# Editing a minibinder against a peptidase S12 Pab87-related protein

The target was the peptidase S12 Pab87-related C-terminal domain-containing protein from Bacteroidota.

Target sequence: MPVEQLQNYVGTYEIDKDFKLIIKLKNDQLFAEATGQNALPIFAESETLFFLKVVDAQLEFEKNDKNEIVKLFLLQNGNRIEAKRTE

Starting minibinder sequence: NDDEPVTEEELEEIEREHPELLRLIRRFRRHMRRRALRTPEGRRAMRELQNKLAILEARLQFGGSGEMRRSLRAQIRAARGALAEGRRRQ

Backbone model:
Amino acid sequence: MPVEQLQNYVGTYEIDKDFKLIIKLKNDQLFAEATGQNALPIFAESETLFFLKVVDAQLEFEKNDKNEIVKLFLLQNGNRIEAKRTE
Amino acid sequence: NDDEPVTEEELEEIEREHPELLRLIRRFRRHMRRRALRTPEGRRAMRELQNKLAILEARLQFGGSGEMRRSLRAQIRAARGALAEGRRRQ
């Protein structure tokens, strides 16, 4: 995936008041950080599907009709947990 | 083990710091004790508690300080304990 496209995923995605996933870009690598917890690297499997290596989890990003990323789903332990983009 | 009941100290901590979880548990238990878990309201209460448990379990896997992990595990045990009680009372 081209580095300039990685910026499109950067943002804050809220699951609830106490649990947000912050997607950050550092040195051409995307990270997912839960608020007050560790930043973990994420890796593209496709344009909209990313996975973590440290834990068994995936992030599925959803685009709207304008091709803008508006949310992600945390896929873990058979659960699909919606996180809406807030920033 | 995750099957251990929460201690009185852990319950007091959850009540002080995570009152929303206790509201979900109390609402679920209210429908359970009235034998109303199969009503639409009881099903909603169960689903909300199940959703909260899934969120807590996911959060635990992102790591954190020993104190944060301890607190999350106590919350998980509280939610799991309540849901297990509902299964036994059906």

All structures and effects on binding described here were predicted by computer, not measured.

## Helix 3 and the target's strands

The first mutant changed A to K at position 58, in the binder's third helix. The alanine had only grazed the target's F19, L74, Q76 and I81. The lysine variant was one to drop, predicted to bind far worse than the starting design. It could not be placed reliably on the target, so its contacts were unknown. A long, charged side chain probably found no room among the mostly hydrophobic residues that an alanine could lie against.

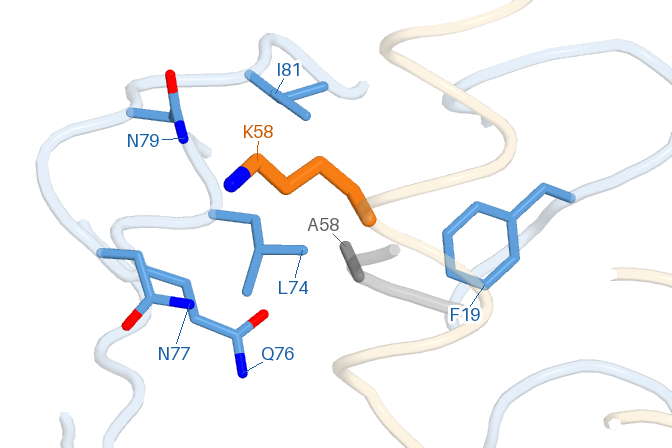
A to K at position 58 near target F19, L74, Q76 and I81, with the old side chain in gray, the new one in orange and target residues in blue. Each close-up shows one of several predicted models, with close polar atoms joined by dashes; the discussion ignores those that don't recur across predictions.

Next came F to H at position 62. The phenylalanine had nestled among the target's F19, L21, A34, Q37, L40 and L52. With histidine in place, predicted binding was weaker than for the parent sequence, the best design up to that point. H62 formed a hydrogen bond with target Q76 but gave up the packing, which suggested that a smaller, more polar ring was a poor match for this greasy patch.

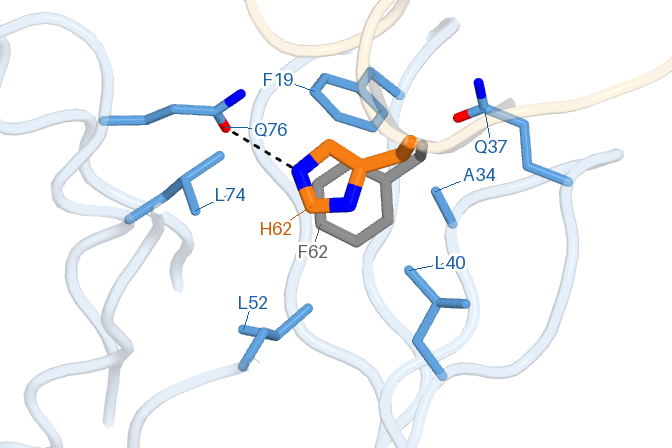
F to H at position 62, with target F19, A34, L40, L52 and Q76.

Three edits then arrived together: I to T at position 55, A to G at position 58 and F to Y at position 62. I55 had rested on the target's I15, F19 and I81, A58 had brushed the surface nearby, and F62 had occupied the hydrophobic patch. When the trio was modeled, the complex was greatly destabilized, and no dependable binding arrangement emerged. Added polarity at positions 55 and 62 or a helix loosened by glycine could have contributed, but the effects could not be separated.

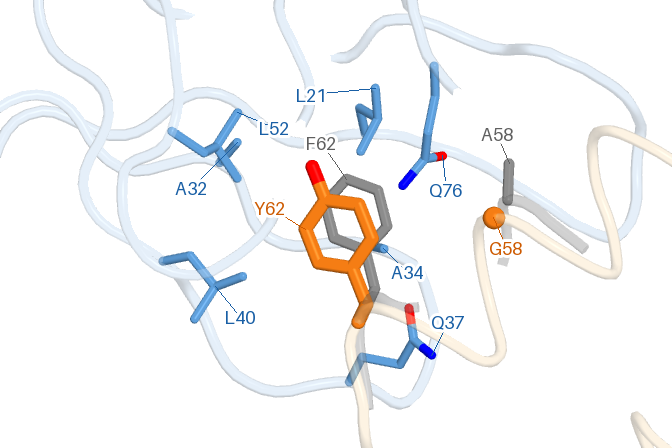
F to Y at position 62 and A to G at position 58, with target L21, A34, L40, L52 and Q76.

The next mutant changed only I to V at position 55, shortening the side chain that lay against target I15, F19 and I81. The valine variant brought no predicted gain or loss, and the parent sequence stayed as it was. V55 reached the same residues, so a slightly smaller branched hydrophobic group appeared to be enough.

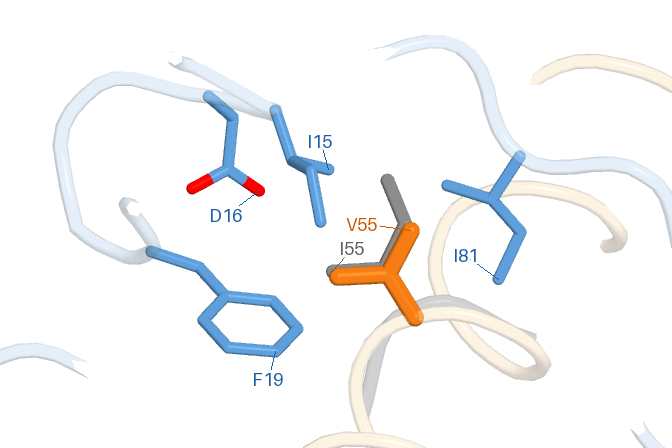
I to V at position 55, with target I15, D16, F19 and I81.

Another edit, F to V at position 62, removed the ring that had spanned the patch around target L21, L40 and L52. With valine here, computed binding was far weaker than for the parent sequence, and the binder's position on the target was uncertain. Valine is hydrophobic, but it was probably much too short to stand in for phenylalanine.

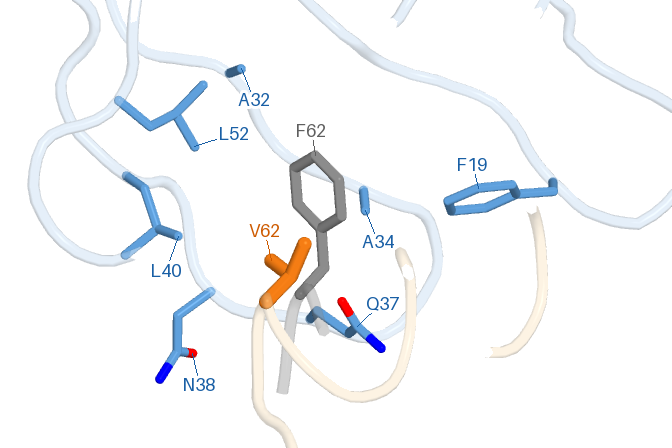
F to V at position 62, with target F19, A34, Q37, L40 and L52.

## The hydrophobic patch and neighboring Q76

One residue earlier in the helix, a mutant changed Q to S at position 61. The glutamine had been hydrogen bonded to target Q76. When serine was modeled, the complex was stabilized, and this mutant became the parent sequence. S61 kept the bond to Q76, while the binder's R59 gained packing against target D18. A shorter side chain may have made the same bond with less flexibility to give up, or let the helix settle a little differently.

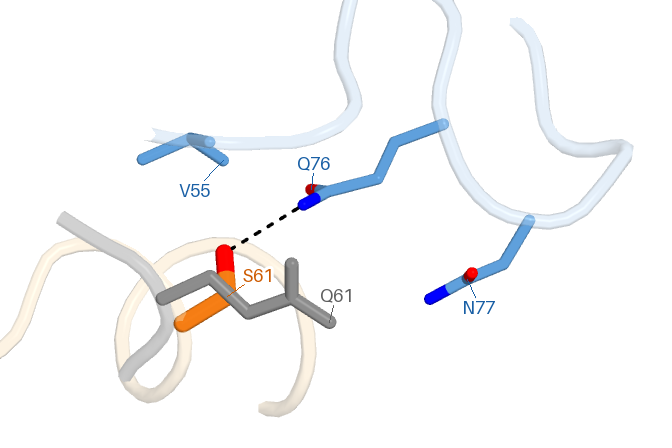
Q to S at position 61, with target V55, Q76 and N77.

On that background came F to L at position 62, where the ring now touched target F19, L21, A34, L40, L52 and L74. The leucine variant was predicted to bind worse and was discarded. L62 packed only against F19, and the binder's R59 no longer leaned on target D18. Leucine apparently could not cover the patch as a broad, flat ring did.

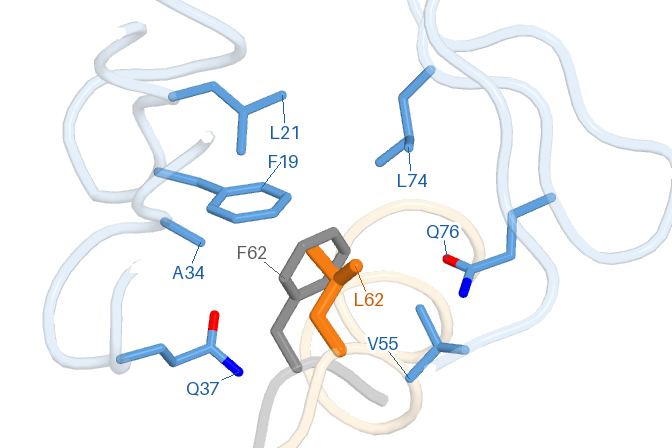
F to L at position 62, with target F19, L21, A34 and L74.

The same ring, with the same neighbors, was then enlarged by changing F to W at position 62. With tryptophan in place, expected binding was about the same as for the parent sequence, so phenylalanine stayed. W62 lay against target L21, A32, L40, L52 and V55 and hydrogen bonded to Q76. Elsewhere, binder H18 gained a hydrogen bond to target D18, while packing was lost between binder A54 and target N79 and between binder R59 and target D18. The patch seemed to accept a bigger aromatic group, with gains and losses roughly canceling.

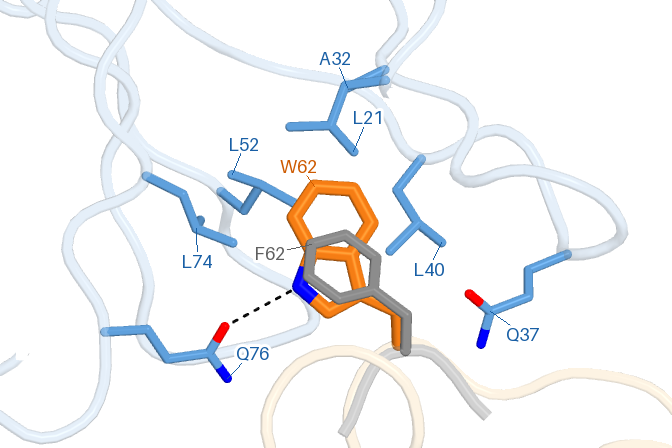
F to W at position 62, with target L21, A32, L40, L52 and Q76.

Changing S to G at position 61 took away the side chain of the residue that bonded to target Q76. Modeling this edit gave a less stable complex, and serine was retained. G61 only skimmed target V55 and Q76. The binder's R59 also lost its packing against target D18, as did F62 against target F19. The missing hydrogen bond and glycine's tendency to loosen helices were both plausible causes.

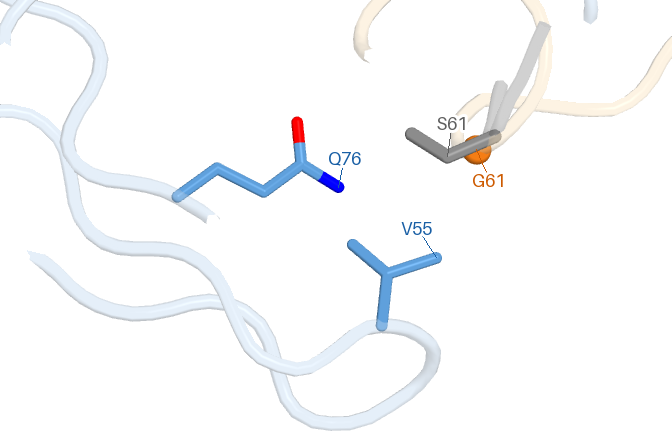
S to G at position 61, with target V55 and Q76.

## Around the target's D18, F19 and Q37

A charge reversal followed, R to D at position 59. The arginine had lain across target D18 and F19 and hydrogen bonded to the backbone of D18. The aspartate variant came out level in predicted binding and was not carried forward. D59 kept only the contact with F19, while binder H18 picked up a hydrogen bond to target D18, perhaps making up for what was lost.

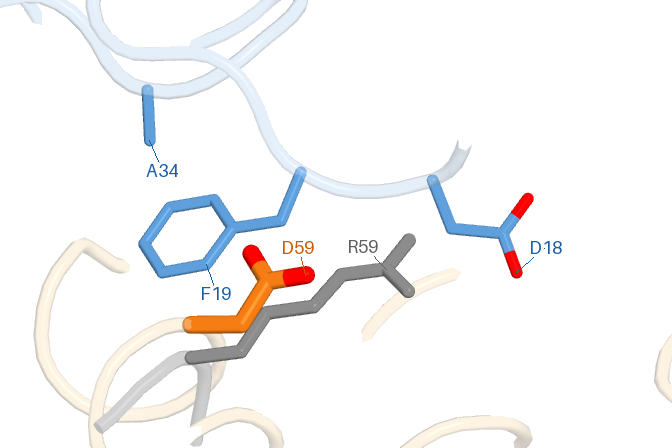
R to D at position 59, with target D18, F19 and A34.

The next mutant changed R to E at position 59, again replacing the arginine that touched target D18 and F19. With glutamate in place, predicted binding was stronger than for the parent sequence, and the edit was adopted. E59 packed against F19 and made a backbone hydrogen bond with target Q37. Negative charge alone was an unlikely explanation, since aspartate had not helped. Glutamate's extra reach and its greater ease in a helix may have set the two acids apart.

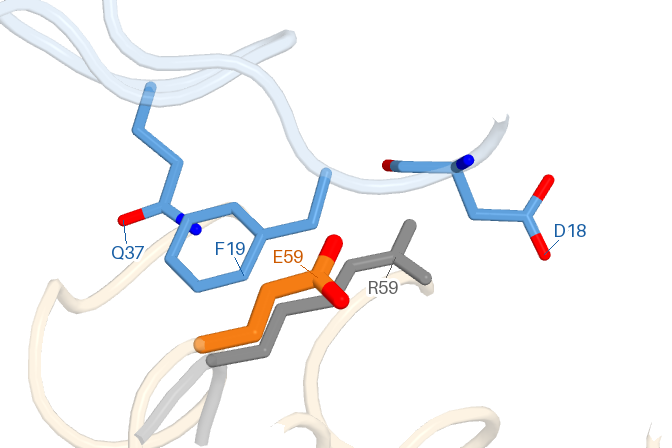
R to E at position 59, with target D18, F19 and Q37.

With E59 and S61 on board, a mutant changed F to R at position 62. The ring had still been seated among target F19, L21, A34, L40, L52 and L74. When arginine was modeled, the complex was severely destabilized and had no trustworthy geometry. Arginine has plenty of length, but burying its charge among nonpolar side chains was probably too costly.

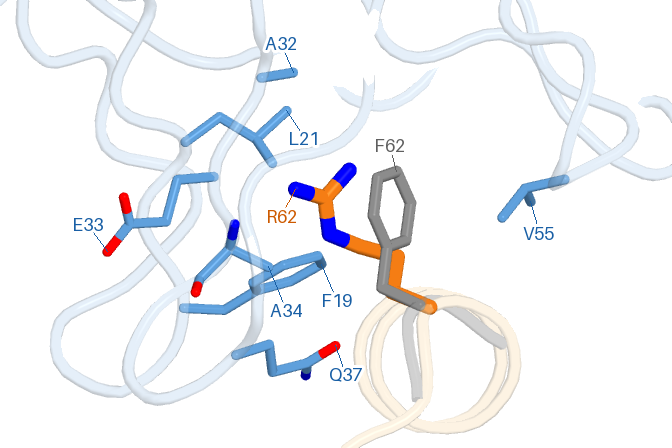
F to R at position 62, overlaid on the parent sequence's pose, with target F19, L21, A32 and A34.

The following mutant reached into the loop after helix 3, combining E to H at position 59, G to T at position 63 and G to H at position 64. E59 had touched target F19, both E59 and G63 had made backbone hydrogen bonds with target Q37, and G64 had scarcely reached Q37. This variant was a keeper, predicted to bind better, and it became the parent sequence.

H59 stayed against target F19, and T63 packed against Q37. H64 lay along target Q37 and N38, hydrogen bonding to Q37 through both backbone and side chain and also to the backbone of N38. Binder S65 added a backbone hydrogen bond to Q37. In exchange, binder F62 lost its packing against target F19 and A34, and binder M68 eased away from Q37. Giving the glycine loop side chains may have let it grip the target's polar loop, although no single edit could be credited.

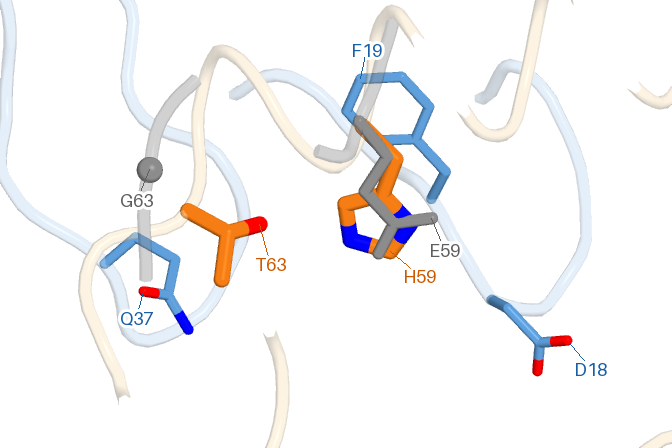
E to H at position 59 and G to T at position 63, with target D18, F19 and Q37.

## The periphery and the center of the interface

Another mutant combined R to E at position 26, A to E at position 36 and M to K at position 68. Binder R26, in helix 2, and A36, in a loop, had no lasting contact with the target, while M68 in helix 4 just brushed target Q37. With these edits in place, computed binding was much like that of the parent sequence, and none was kept. The glutamates found no steady partner on the target, and K68 stayed at the fringe of Q37. The new charges were probably too peripheral to matter.

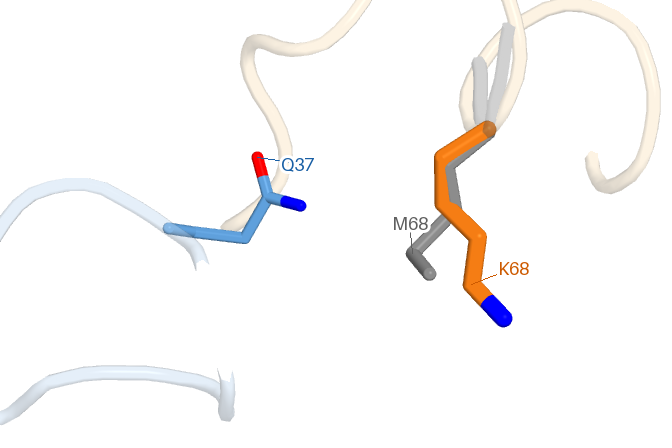
M to K at position 68, with target Q37.

Also in the binder's helix 2, L to V at position 21 altered a residue with no consistent target contact. When valine was modeled, the complex was essentially unaffected, and leucine stayed. V21 did not engage the target either, which likely explained the result.

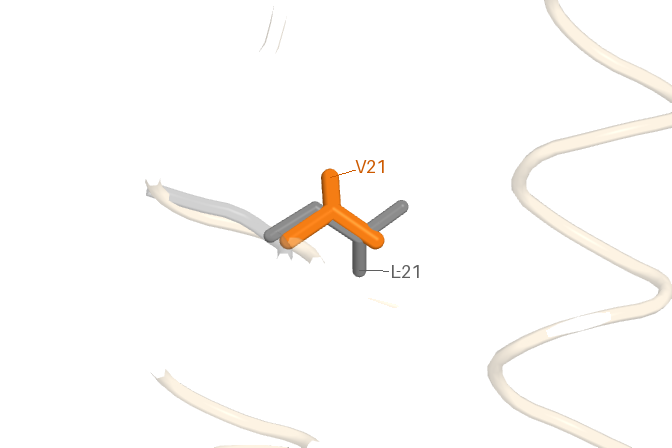
L to V at position 21 of the binder, with no target residue near enough to draw.

The edit F to L at position 62 was then repeated alongside the remodeled loop. In this parent sequence, the ring rested on target L21, L40, L52 and L74. The leucine variant was again dropped, with weaker predicted binding. L62 touched target F19 and A34 instead. Binder I55 gained packing against F19, but binder A54 lost its contact with target N79. As before, leucine seemed unable to reach the target's cluster of leucines.

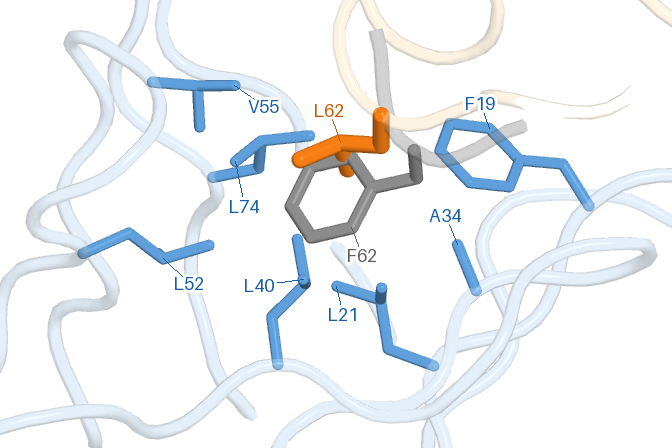
F to L at position 62, with target F19, L21, A34, L40, L52 and L74.

## The interface as a whole

The best design carried R to H at position 59 (by way of glutamate), Q to S at position 61, G to T at position 63 and G to H at position 64. It was predicted to bind far better than the starting design, and its interface was modeled with confidence.

Final minibinder sequence: NDDEPVTEEELEEIEREHPELLRLIRRFRRHMRRRALRTPEGRRAMRELQNKLAILEAHLSFTHSGEMRRSLRAQIRAARGALAEGRRRQ

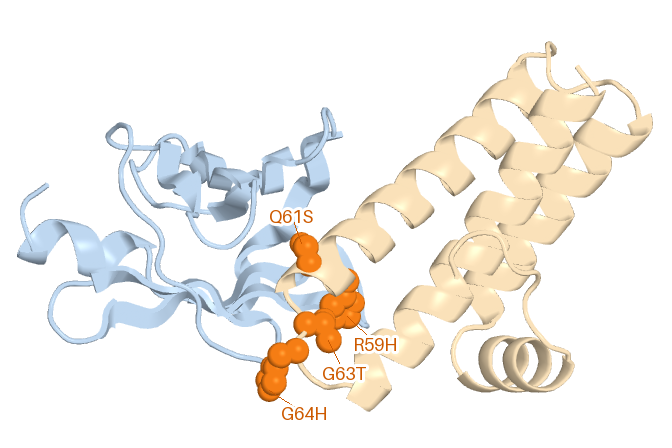
The final complex, with the target in pale blue, the binder in pale orange and side chains that differ from the start as orange spheres.

Above all, the predictions favored a large, nonpolar aromatic side chain at binder position 62, set against the target's L21, L40 and L52. Phenylalanine and tryptophan served about equally, whereas leucine and histidine fared worse and valine and arginine far worse. Nearby, they favored a branched hydrophobic residue at position 55, either isoleucine or valine, against target I15 and I81, and a small alanine over lysine at position 58.

Around that core, the predictions favored polar contacts. Serine at position 61, bonded to target Q76, outdid both glutamine and glycine. Position 59 accepted several side chains, all of which touched target F19. Histidine there was favored as a set with T63 and H64, which joined S65 in holding the target's loop at Q37 and N38. The final interface also included a salt bridge from binder K52 to target D16, packing of binder A54 against target N79 and a hydrogen bond from binder H18 to target D18, though no edit tested those positions.

By these predictions, the things to avoid were a long, charged side chain at position 58 or 62, a smaller residue at position 62 and glycine at position 61, while the edits tried away from the interface offered no gain.